Side-chain swaps in a minibinder against a SEL1-like repeat protein

The target is a SEL1-like repeat protein from Arsenophonus nasoniae, possibly a single domain of it: MLKAIDYYDKAYRIGGNKIFAAIDSLFVIYFYGKRGVQQDLNKAKHYIEIAAKNGSQKHQHFLTNWDTHVFLLKTQQGSDKCLEKNRDDPKWVNKCIQRSEKEIAEYIEKNKATQSEKWQENSYQDLSD

The starting design is an 83-residue minibinder: MQDINKVEFKVIKSEGNEITVEFELDGKTYIAELTVEGDDESIVEVFYNGKEVYPWDFFSDPIAFHILLLRLKKTAYNFLYMQ

This is the structural model for those sequences.
């Protein structure tokens, strides 16, 4: 994995903005913390920002929804930890999943209300609720 | 998009703690590879035509995709640890 990171980073630097595939690969490595690489959301966001500045609407759209993507990632990681801790107890498998589903449902309800108030351009604090 | 709570999962392969699940969504056939008791890596990987699919490449609604991932995990754990 570290050798692949070095290849992608060199290709990005040499190829400029035509290397969006390399940016996506680097993003995935840091966003999920792929084998051998520690998760680093700041680095992951940095690569998305580079692609967005170079005209990629896909990455601009992702960046606009960054907080939602981070929330969903952390919710998945929470379900993984719950499942691993309780893997020998079938009752807890359902409880682990239901907990994460409830977190997502609460997030949706909270953001639906905020969106209807049209707060988004001024209110990062509202997204943190 | 098709209601993800109604997507049906078919376990097509099971070997040790690894399970392969097939499902259809919006007319496309996907393969999910799940490793139960995985380490720090994602325990669910979804593929279309052999290429891994992520929330931002696959759906305009990443929330729906993550709910699908939770249901896949539930299916895999129930398959391996429940009768």
């Amino acid at each position: 994995m570290l050798k692949a990171i070095d290849y992608y980073d060199k290709a990005y630097r040499i190829g400029g903005n035509k290397i969006f595939a390399a940016i996506d690969s680097l993003f995935v490595i840091y966003f999920y913390g792929k084998r051998g690489v520690q998760q680093d959301l700041n680095k992951a966001k940095h690569y998305i920002e580079i692609a967005a500045k170079n005209g990629s609407q896909k990455h601009q759209h992702f960046l606009t929804n960054w907080d939602t993507h981070v929330f969903l990632l952390k919710t998945q990681q929470g379900s993984d930890k719950c499942l691993e801790k309780n893997r020998d107890d079938p009752k807890w498998v359902n409880k682990c999943i239901q907990r994460s589903e409830k977190e997502i449902a609460e997030y949706i309800e909270k953001n639906k209300a905020t969106q209807s108030e049209k707060w988004q351009e001024n209110s990062y604090q509202d997204l943190s609720d | 998009m098709q209601d993800i709570n109604k997507v049906e999962f078919k376990v097509i392969k099971s070997e040790g703690n690894e399970i392969t699940v097939e499902f259809e969504l919006d007319g496309k056939t996907y393969i999910a590879e799940l490793t139960v008791e995985g380490d720090d890596e994602s325990i669910v990987e979804v593929f279309y035509n052999g290429k891994e699919v992520y929330p931002w490449d696959f759906f305009s609604d990443p929330i729906a995709f993550h709910i699908l991932l939770l249901r896949l995990k539930k299916t895999a754990y129930n398959f391996l640890y429940m009768q």

All structures and binding outcomes described here come from prediction, and none has been measured.

The first variant swaps binder His66 to Val, with the starting design as parent. This helix residue rests against target Leu72 and Gln76 and hydrogen-bonds to Gln76 through both its side chain and its backbone. The variant is inferior by the score. Valine still touches both residues, but the hydrogen bonds disappear, the binder shifts, and its Leu69 and Leu70 leave Gln76. The histidine's polar ring probably helps seat the helix.

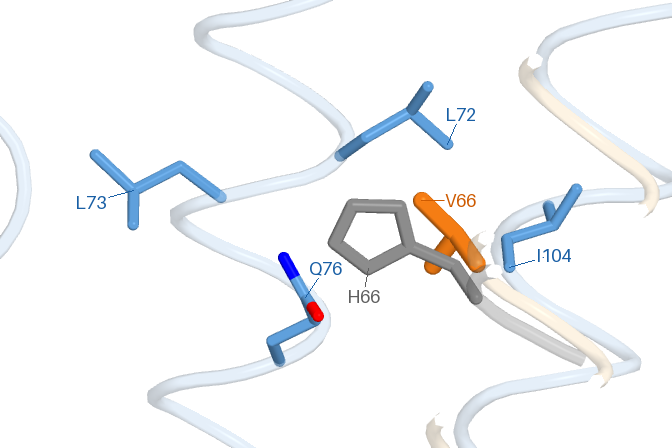
His66 to Val beside target Leu72 and Gln76, with the old side chain in gray, the new one in orange and target residues in blue. Throughout, dashed lines are the polar contacts of just the one model drawn; the text counts only contacts that most of the models share.

The next variant combines binder Trp56 to Ile with Tyr81 to Leu. Trp56, in a loop, lies against target Phe27, Tyr32 and Phe62, while Tyr81 only grazes target Arg87 and Pro90. The pair is predicted to stabilize the complex and becomes the parent. Ile56 keeps Phe27 and Phe62 and exchanges Tyr32 for Lys58, Leu81 settles against Asp88 and Pro90, and binder Glu37 gains a backbone hydrogen bond to target Glu84. Smaller aliphatic side chains may fit these surfaces more closely, although the swaps cannot be credited separately.

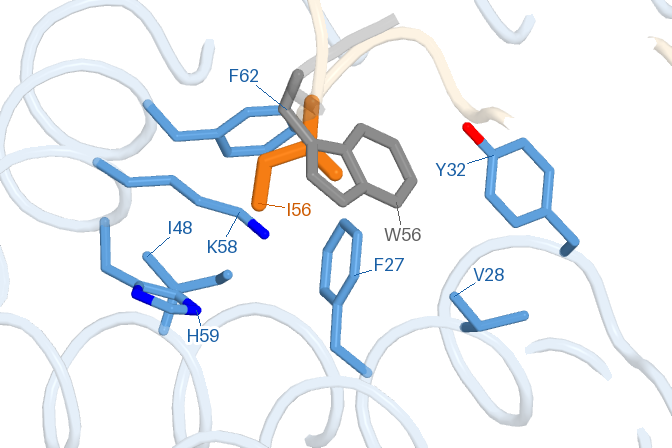
Trp56 to Ile among target Phe27, Tyr32, Lys58 and Phe62.

Binder Tyr30 to Arg is then paired with Tyr77 to Asp. Tyr30 has no lasting contact with the target, whereas Tyr77 covers target Leu83, Arg87 and Val93 and hydrogen-bonds to Glu84. The result is a large predicted loss. The binder moves, Arg30 forms a salt bridge with target Glu121, and Asp77 retains only Val93. Putting a short acid on a partly nonpolar patch is a plausible cause, but the new arginine may also draw the binder out of place.

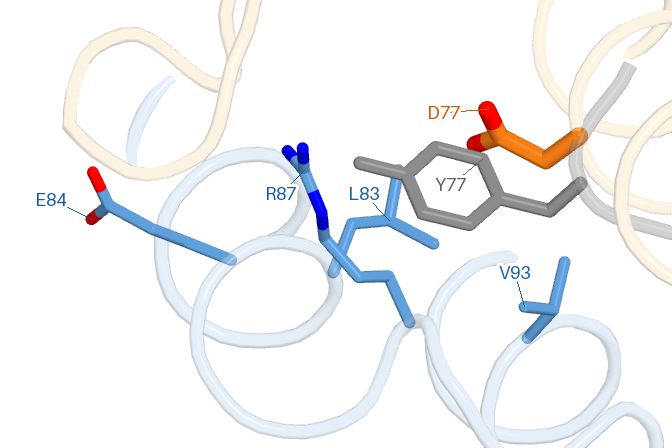
Tyr77 to Asp near target Leu83, Glu84, Arg87 and Val93.

Another variant changes binder Leu70 to Met and Lys74 to Gln. Leu70 nestles among target Gln76, Ile97, Ser100 and Glu101, and Lys74 leans on Ile97. This variant is far inferior by the score. Met70 gives up Gln76 and Glu101 for Ile104, and binder Lys73 loses its hydrogen bond to the Gln76 backbone. Gln74 keeps Ile97 and adds a hydrogen bond to Asn94. Unbranched methionine may fill the site less well than leucine, though its effect is not isolated.

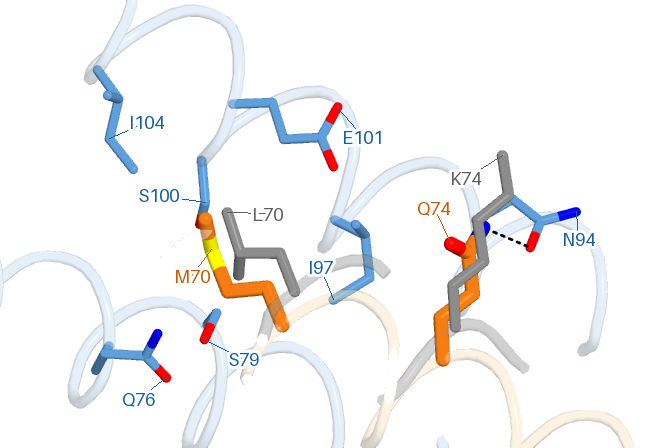
Leu70 to Met and Lys74 to Gln, with target Gln76, Asn94, Ile97, Ser100 and Ile104.

Binder Lys73 to Ser is made alone. The lysine hydrogen-bonds to target Ser79 and to the side chain and backbone of Gln76, forms a salt bridge with Asp80, and lies along Leu83. The swap is predicted to destabilize the complex severely. Serine scarcely reaches these residues, and binder His66, Leu69 and Leu70 also lose contacts with Gln76. Lysine's length and positive charge appear to anchor this whole stretch of helix.

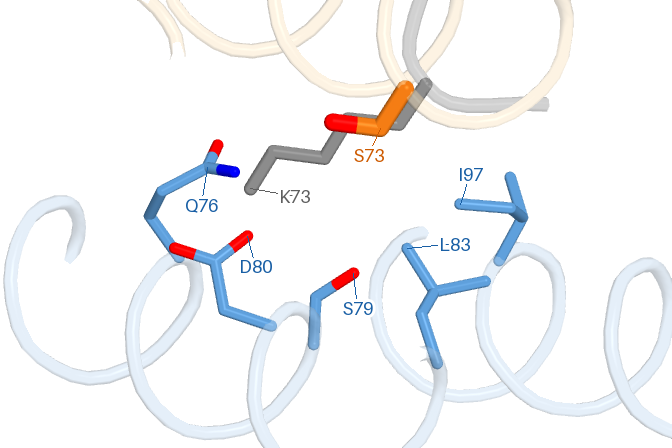
Lys73 to Ser opposite target Gln76, Ser79, Asp80 and Leu83.

Binder Val53 to Glu comes next, together with His66 to Lys. Val53 is a loop residue with no regular target partner, and His66 holds target Leu72 and Gln76. The predicted loss is large, and the binder can no longer be placed with confidence. There are therefore no reliable contacts to explain it. Removing the histidine is a reasonable suspect given the valine result, but the added glutamate may contribute.

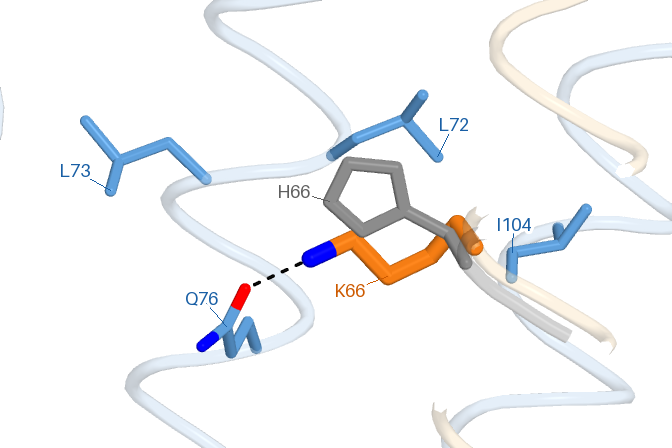
His66 to Lys beside target Leu72, Leu73 and Gln76.

The following variant swaps binder Ile63 to Thr and Leu70 to His. Ile63 touches target Leu72 and Ile108, and Leu70 occupies its site between Gln76 and Ile97. The variant is far inferior by the score, again without a trustworthy binding position. Both swaps make hydrophobic positions more polar, which could weaken the helix's contact face, but their shares are unknown.

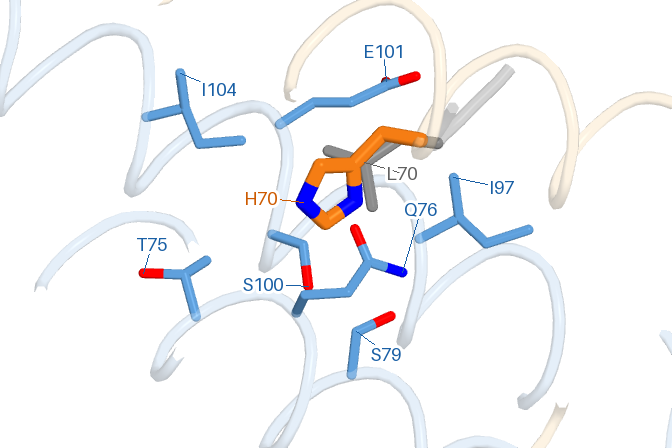
Leu70 to His among target Gln76, Ile97, Ser100 and Glu101.

On the binder's strands, Tyr30 to Phe is combined with Glu45 to Asp. Tyr30 stands mostly clear of the target, and Glu45 forms a salt bridge with target Lys34. The variant is level with the parent by the score and is not kept. Phe30 picks up target Leu127 and Asp45 preserves the bridge, suggesting that either acid can serve Lys34.

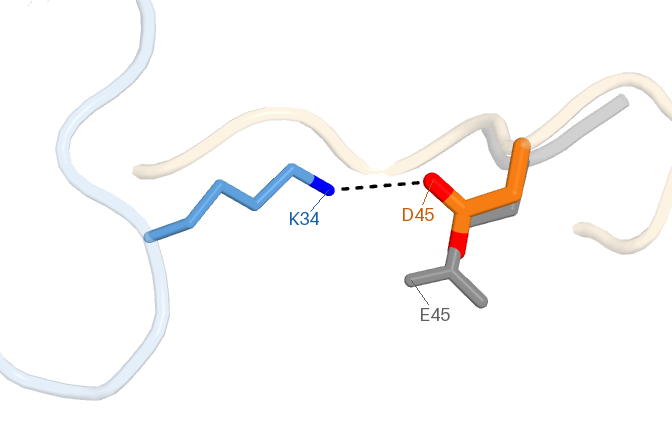
Glu45 to Asp facing target Lys34.

Binder His66 to Tyr places a larger ring where the histidine meets target Leu72 and Gln76. It is predicted to destabilize the complex strongly. Tyrosine touches both residues but loses the hydrogen bonds to Gln76, and the binder's hydrogen bonds to target Glu84 also vanish. Since valine likewise keeps the packing without these bonds to Gln76, the site seems to need histidine's particular size and hydrogen-bonding geometry.

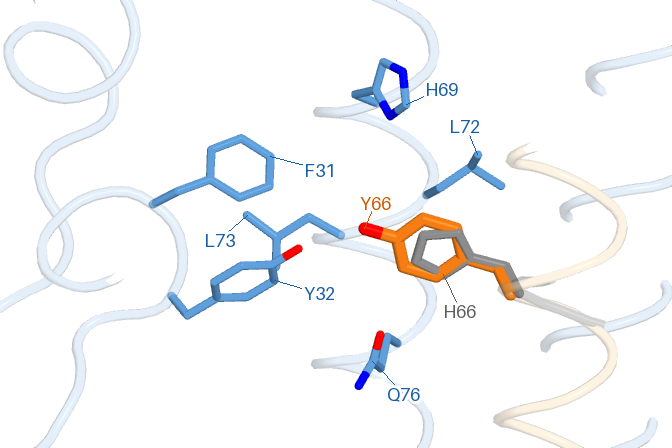
His66 to Tyr near target His69, Leu72 and Gln76.

Farther along the helix, binder Lys74 to Arg accompanies Asn78 to Leu. Lys74 rests on target Ile97, and Asn78 hydrogen-bonds to target Asn94. The outcome is a predicted gain, and both swaps pass into the parent. Arg74 stays on Ile97, while Leu78 trades the hydrogen bond for contact with Pro90 and Val93. Covering that nonpolar patch may help, though neither swap is tested alone.

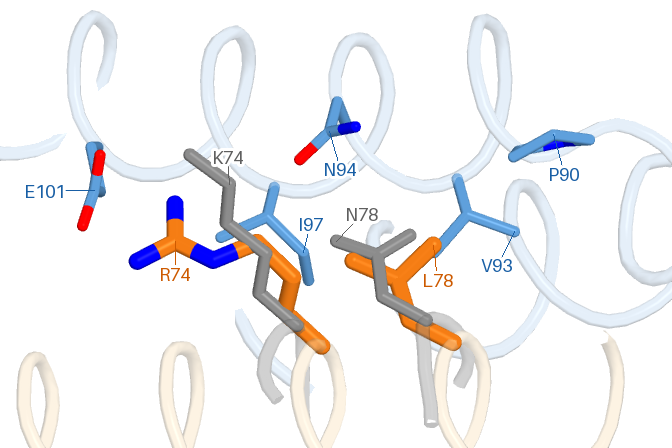
Lys74 to Arg and Asn78 to Leu, with target Pro90, Val93, Asn94 and Ile97.

Binder Pro62 to Phe alters a residue near the start of the helix that, in this parent, touches only target His69. The variant is superior by the score and takes over as parent. The phenyl ring spreads across target His61, Asn65, Thr68, His69 and Leu72. The benefit probably comes from burying a helical surface that the compact proline leaves largely uncovered.

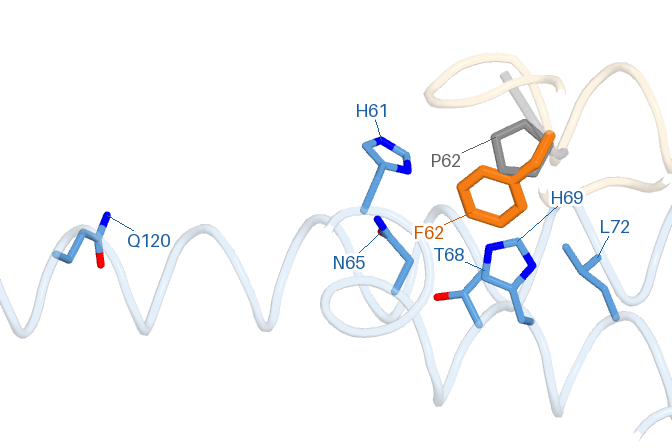
Pro62 to Phe against target His61, Asn65, Thr68, His69 and Leu72.

Binder Phe62 to Tyr adds a hydroxyl to the ring on that same surface, from target His61 to Leu72. Predicted stability is essentially unchanged, so phenylalanine stays. Tyrosine has the same partners, although binder Ile63 slips off target Thr68. The ring seems to do the work, with the hydroxyl merely tolerated.

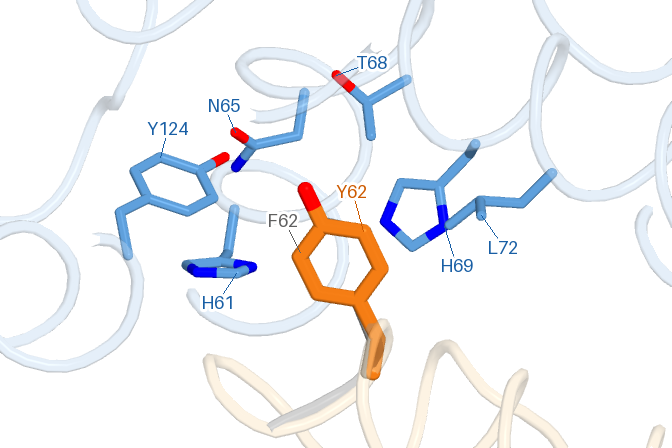
Phe62 to Tyr with target His61, Asn65, Thr68, His69 and Leu72.

A further variant pairs binder Ser42 to Gly with Arg71 to Met. Ser42 touches target Asp80, and Arg71 forms a salt bridge with target Glu101. There is no clear predicted gain or loss, and the parent stands. Both new residues nearly lose contact, but binder Arg74 takes up the bridge to Glu101, which may compensate.

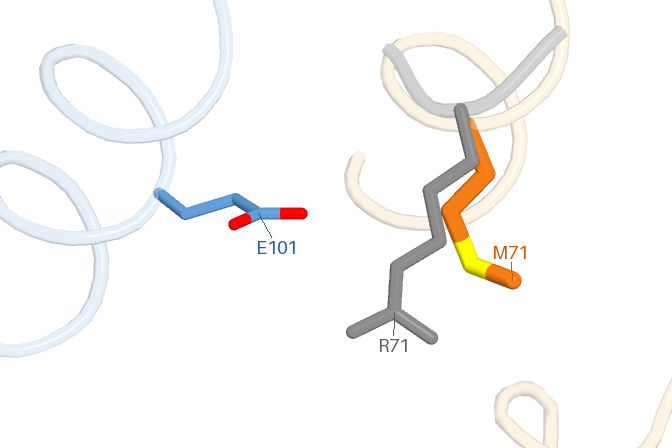
Arg71 to Met beside target Glu101.

Binder Asp57 to Gln is tried with Arg74 to Glu. Asp57 forms a salt bridge with target Lys58, and Arg74 lies on target Ile97. The variant ties with the parent by the score and is set aside. Gln57 loses the bridge, while Glu74 keeps Ile97 and hydrogen-bonds to Asn94. Unless the effects cancel, the bridge is dispensable and position 74 accepts either charge, perhaps because each long side chain can still lean on Ile97.

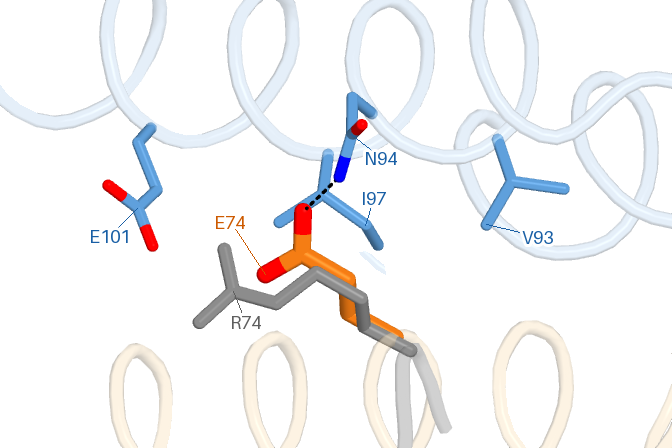
Arg74 to Glu near target Asn94, Ile97 and Glu101.

Binder Leu69 to Gln and Arg71 to Lys are made together. Leu69 now only brushes target Gln76, and Arg71 pairs with target Glu101. Predicted stability stays about the same, and the parent is retained. Gln69 remains marginal and Lys71 keeps the salt bridge, so little changes at the interface.

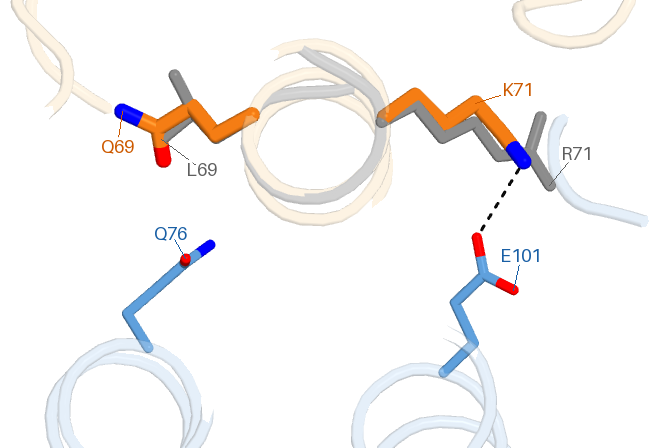
Leu69 to Gln and Arg71 to Lys, with target Gln76 and Glu101.

Binder Leu78 to Val shortens the side chain that covers target Pro90 and Val93. The swap is neutral by the score and is not adopted. Valine only skims Val93 and Asn94. Leucine's close packing thus appears unnecessary, which cautions against attributing the earlier predicted gain at positions 74 and 78 to that packing alone.

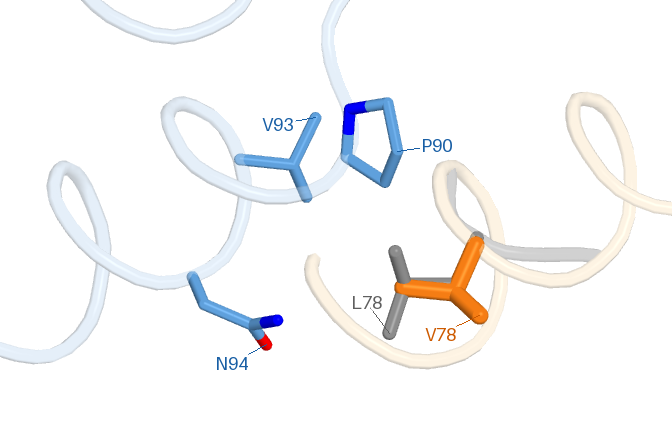
Leu78 to Val near target Pro90, Val93 and Asn94.

Binder Ile56 to Trp restores the starting residue, alongside Leu70 to Gln. In this parent Ile56 contacts target Lys58, His59 and Phe62, and Leu70 sits among Gln76, Ile97, Ser100 and Glu101. The pair is predicted to destabilize the complex. Trp56 reaches Phe27, Val28 and Tyr32, but binder Tyr54 leaves Tyr32 and binder Glu52 loses its bridge to target Lys34. Gln70 exchanges leucine's packing for hydrogen bonds to Ser79 and Ser100. Either crowding in the loop or lost hydrophobic contact could be responsible.

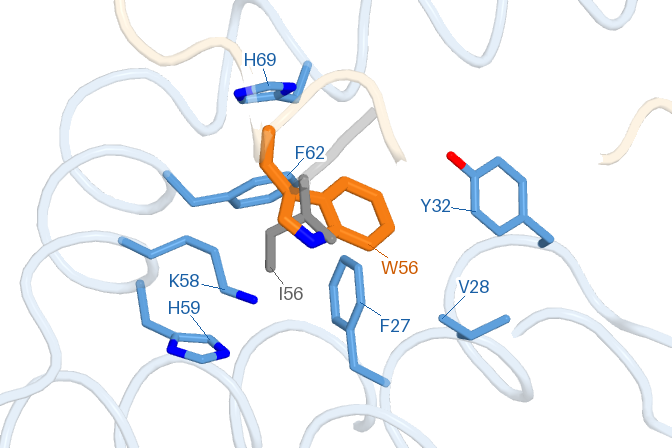
Ile56 to Trp among target Phe27, Val28, Tyr32, Lys58 and Phe62.

The best design overall carries Trp56 to Ile, Pro62 to Phe, Lys74 to Arg, Asn78 to Leu and Tyr81 to Leu. It is far superior to the starting design by the score, and its interface is predicted with confidence.

Its sequence is: MQDINKVEFKVIKSEGNEITVEFELDGKTYIAELTVEGDDESIVEVFYNGKEVYPIDFFSDFIAFHILLLRLKRTAYLFLLMQ

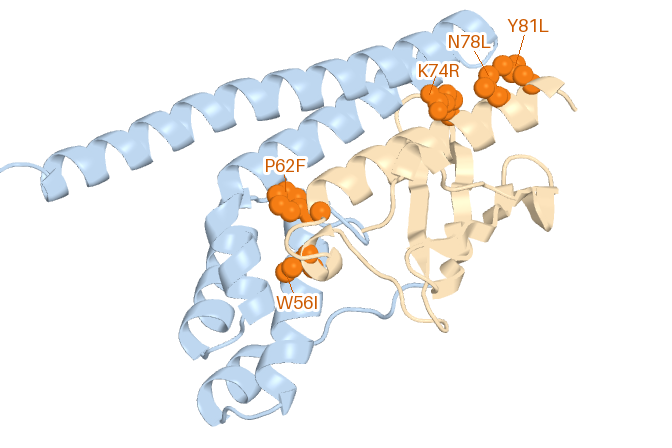
The final complex, with the target in pale blue, the binder in pale orange and side chains that differ from the start as orange spheres.

For this target, the predictions favor a binder helix anchored around target Gln76, with histidine at binder position 66 for hydrogen bonding and a long, positive lysine at 73 reaching Ser79 and Asp80. An aromatic ring at 62, either phenylalanine or tyrosine, best covers the target surface from His61 to Leu72. With less certainty, because the swaps come in pairs, they favor leucine at 70 against target Ile97, tyrosine at 77 over Leu83 and Val93, isoleucine at 56 and 63, and aliphatic residues at 78 and 81 near Pro90. Binder positions 42, 45, 57, 69, 71 and 74 appear more forgiving. The changes to avoid are replacing His66, shortening Lys73 and, more tentatively, replacing Leu70 or putting small polar residues at 63 or 77, even when a new hydrogen bond or salt bridge forms in exchange.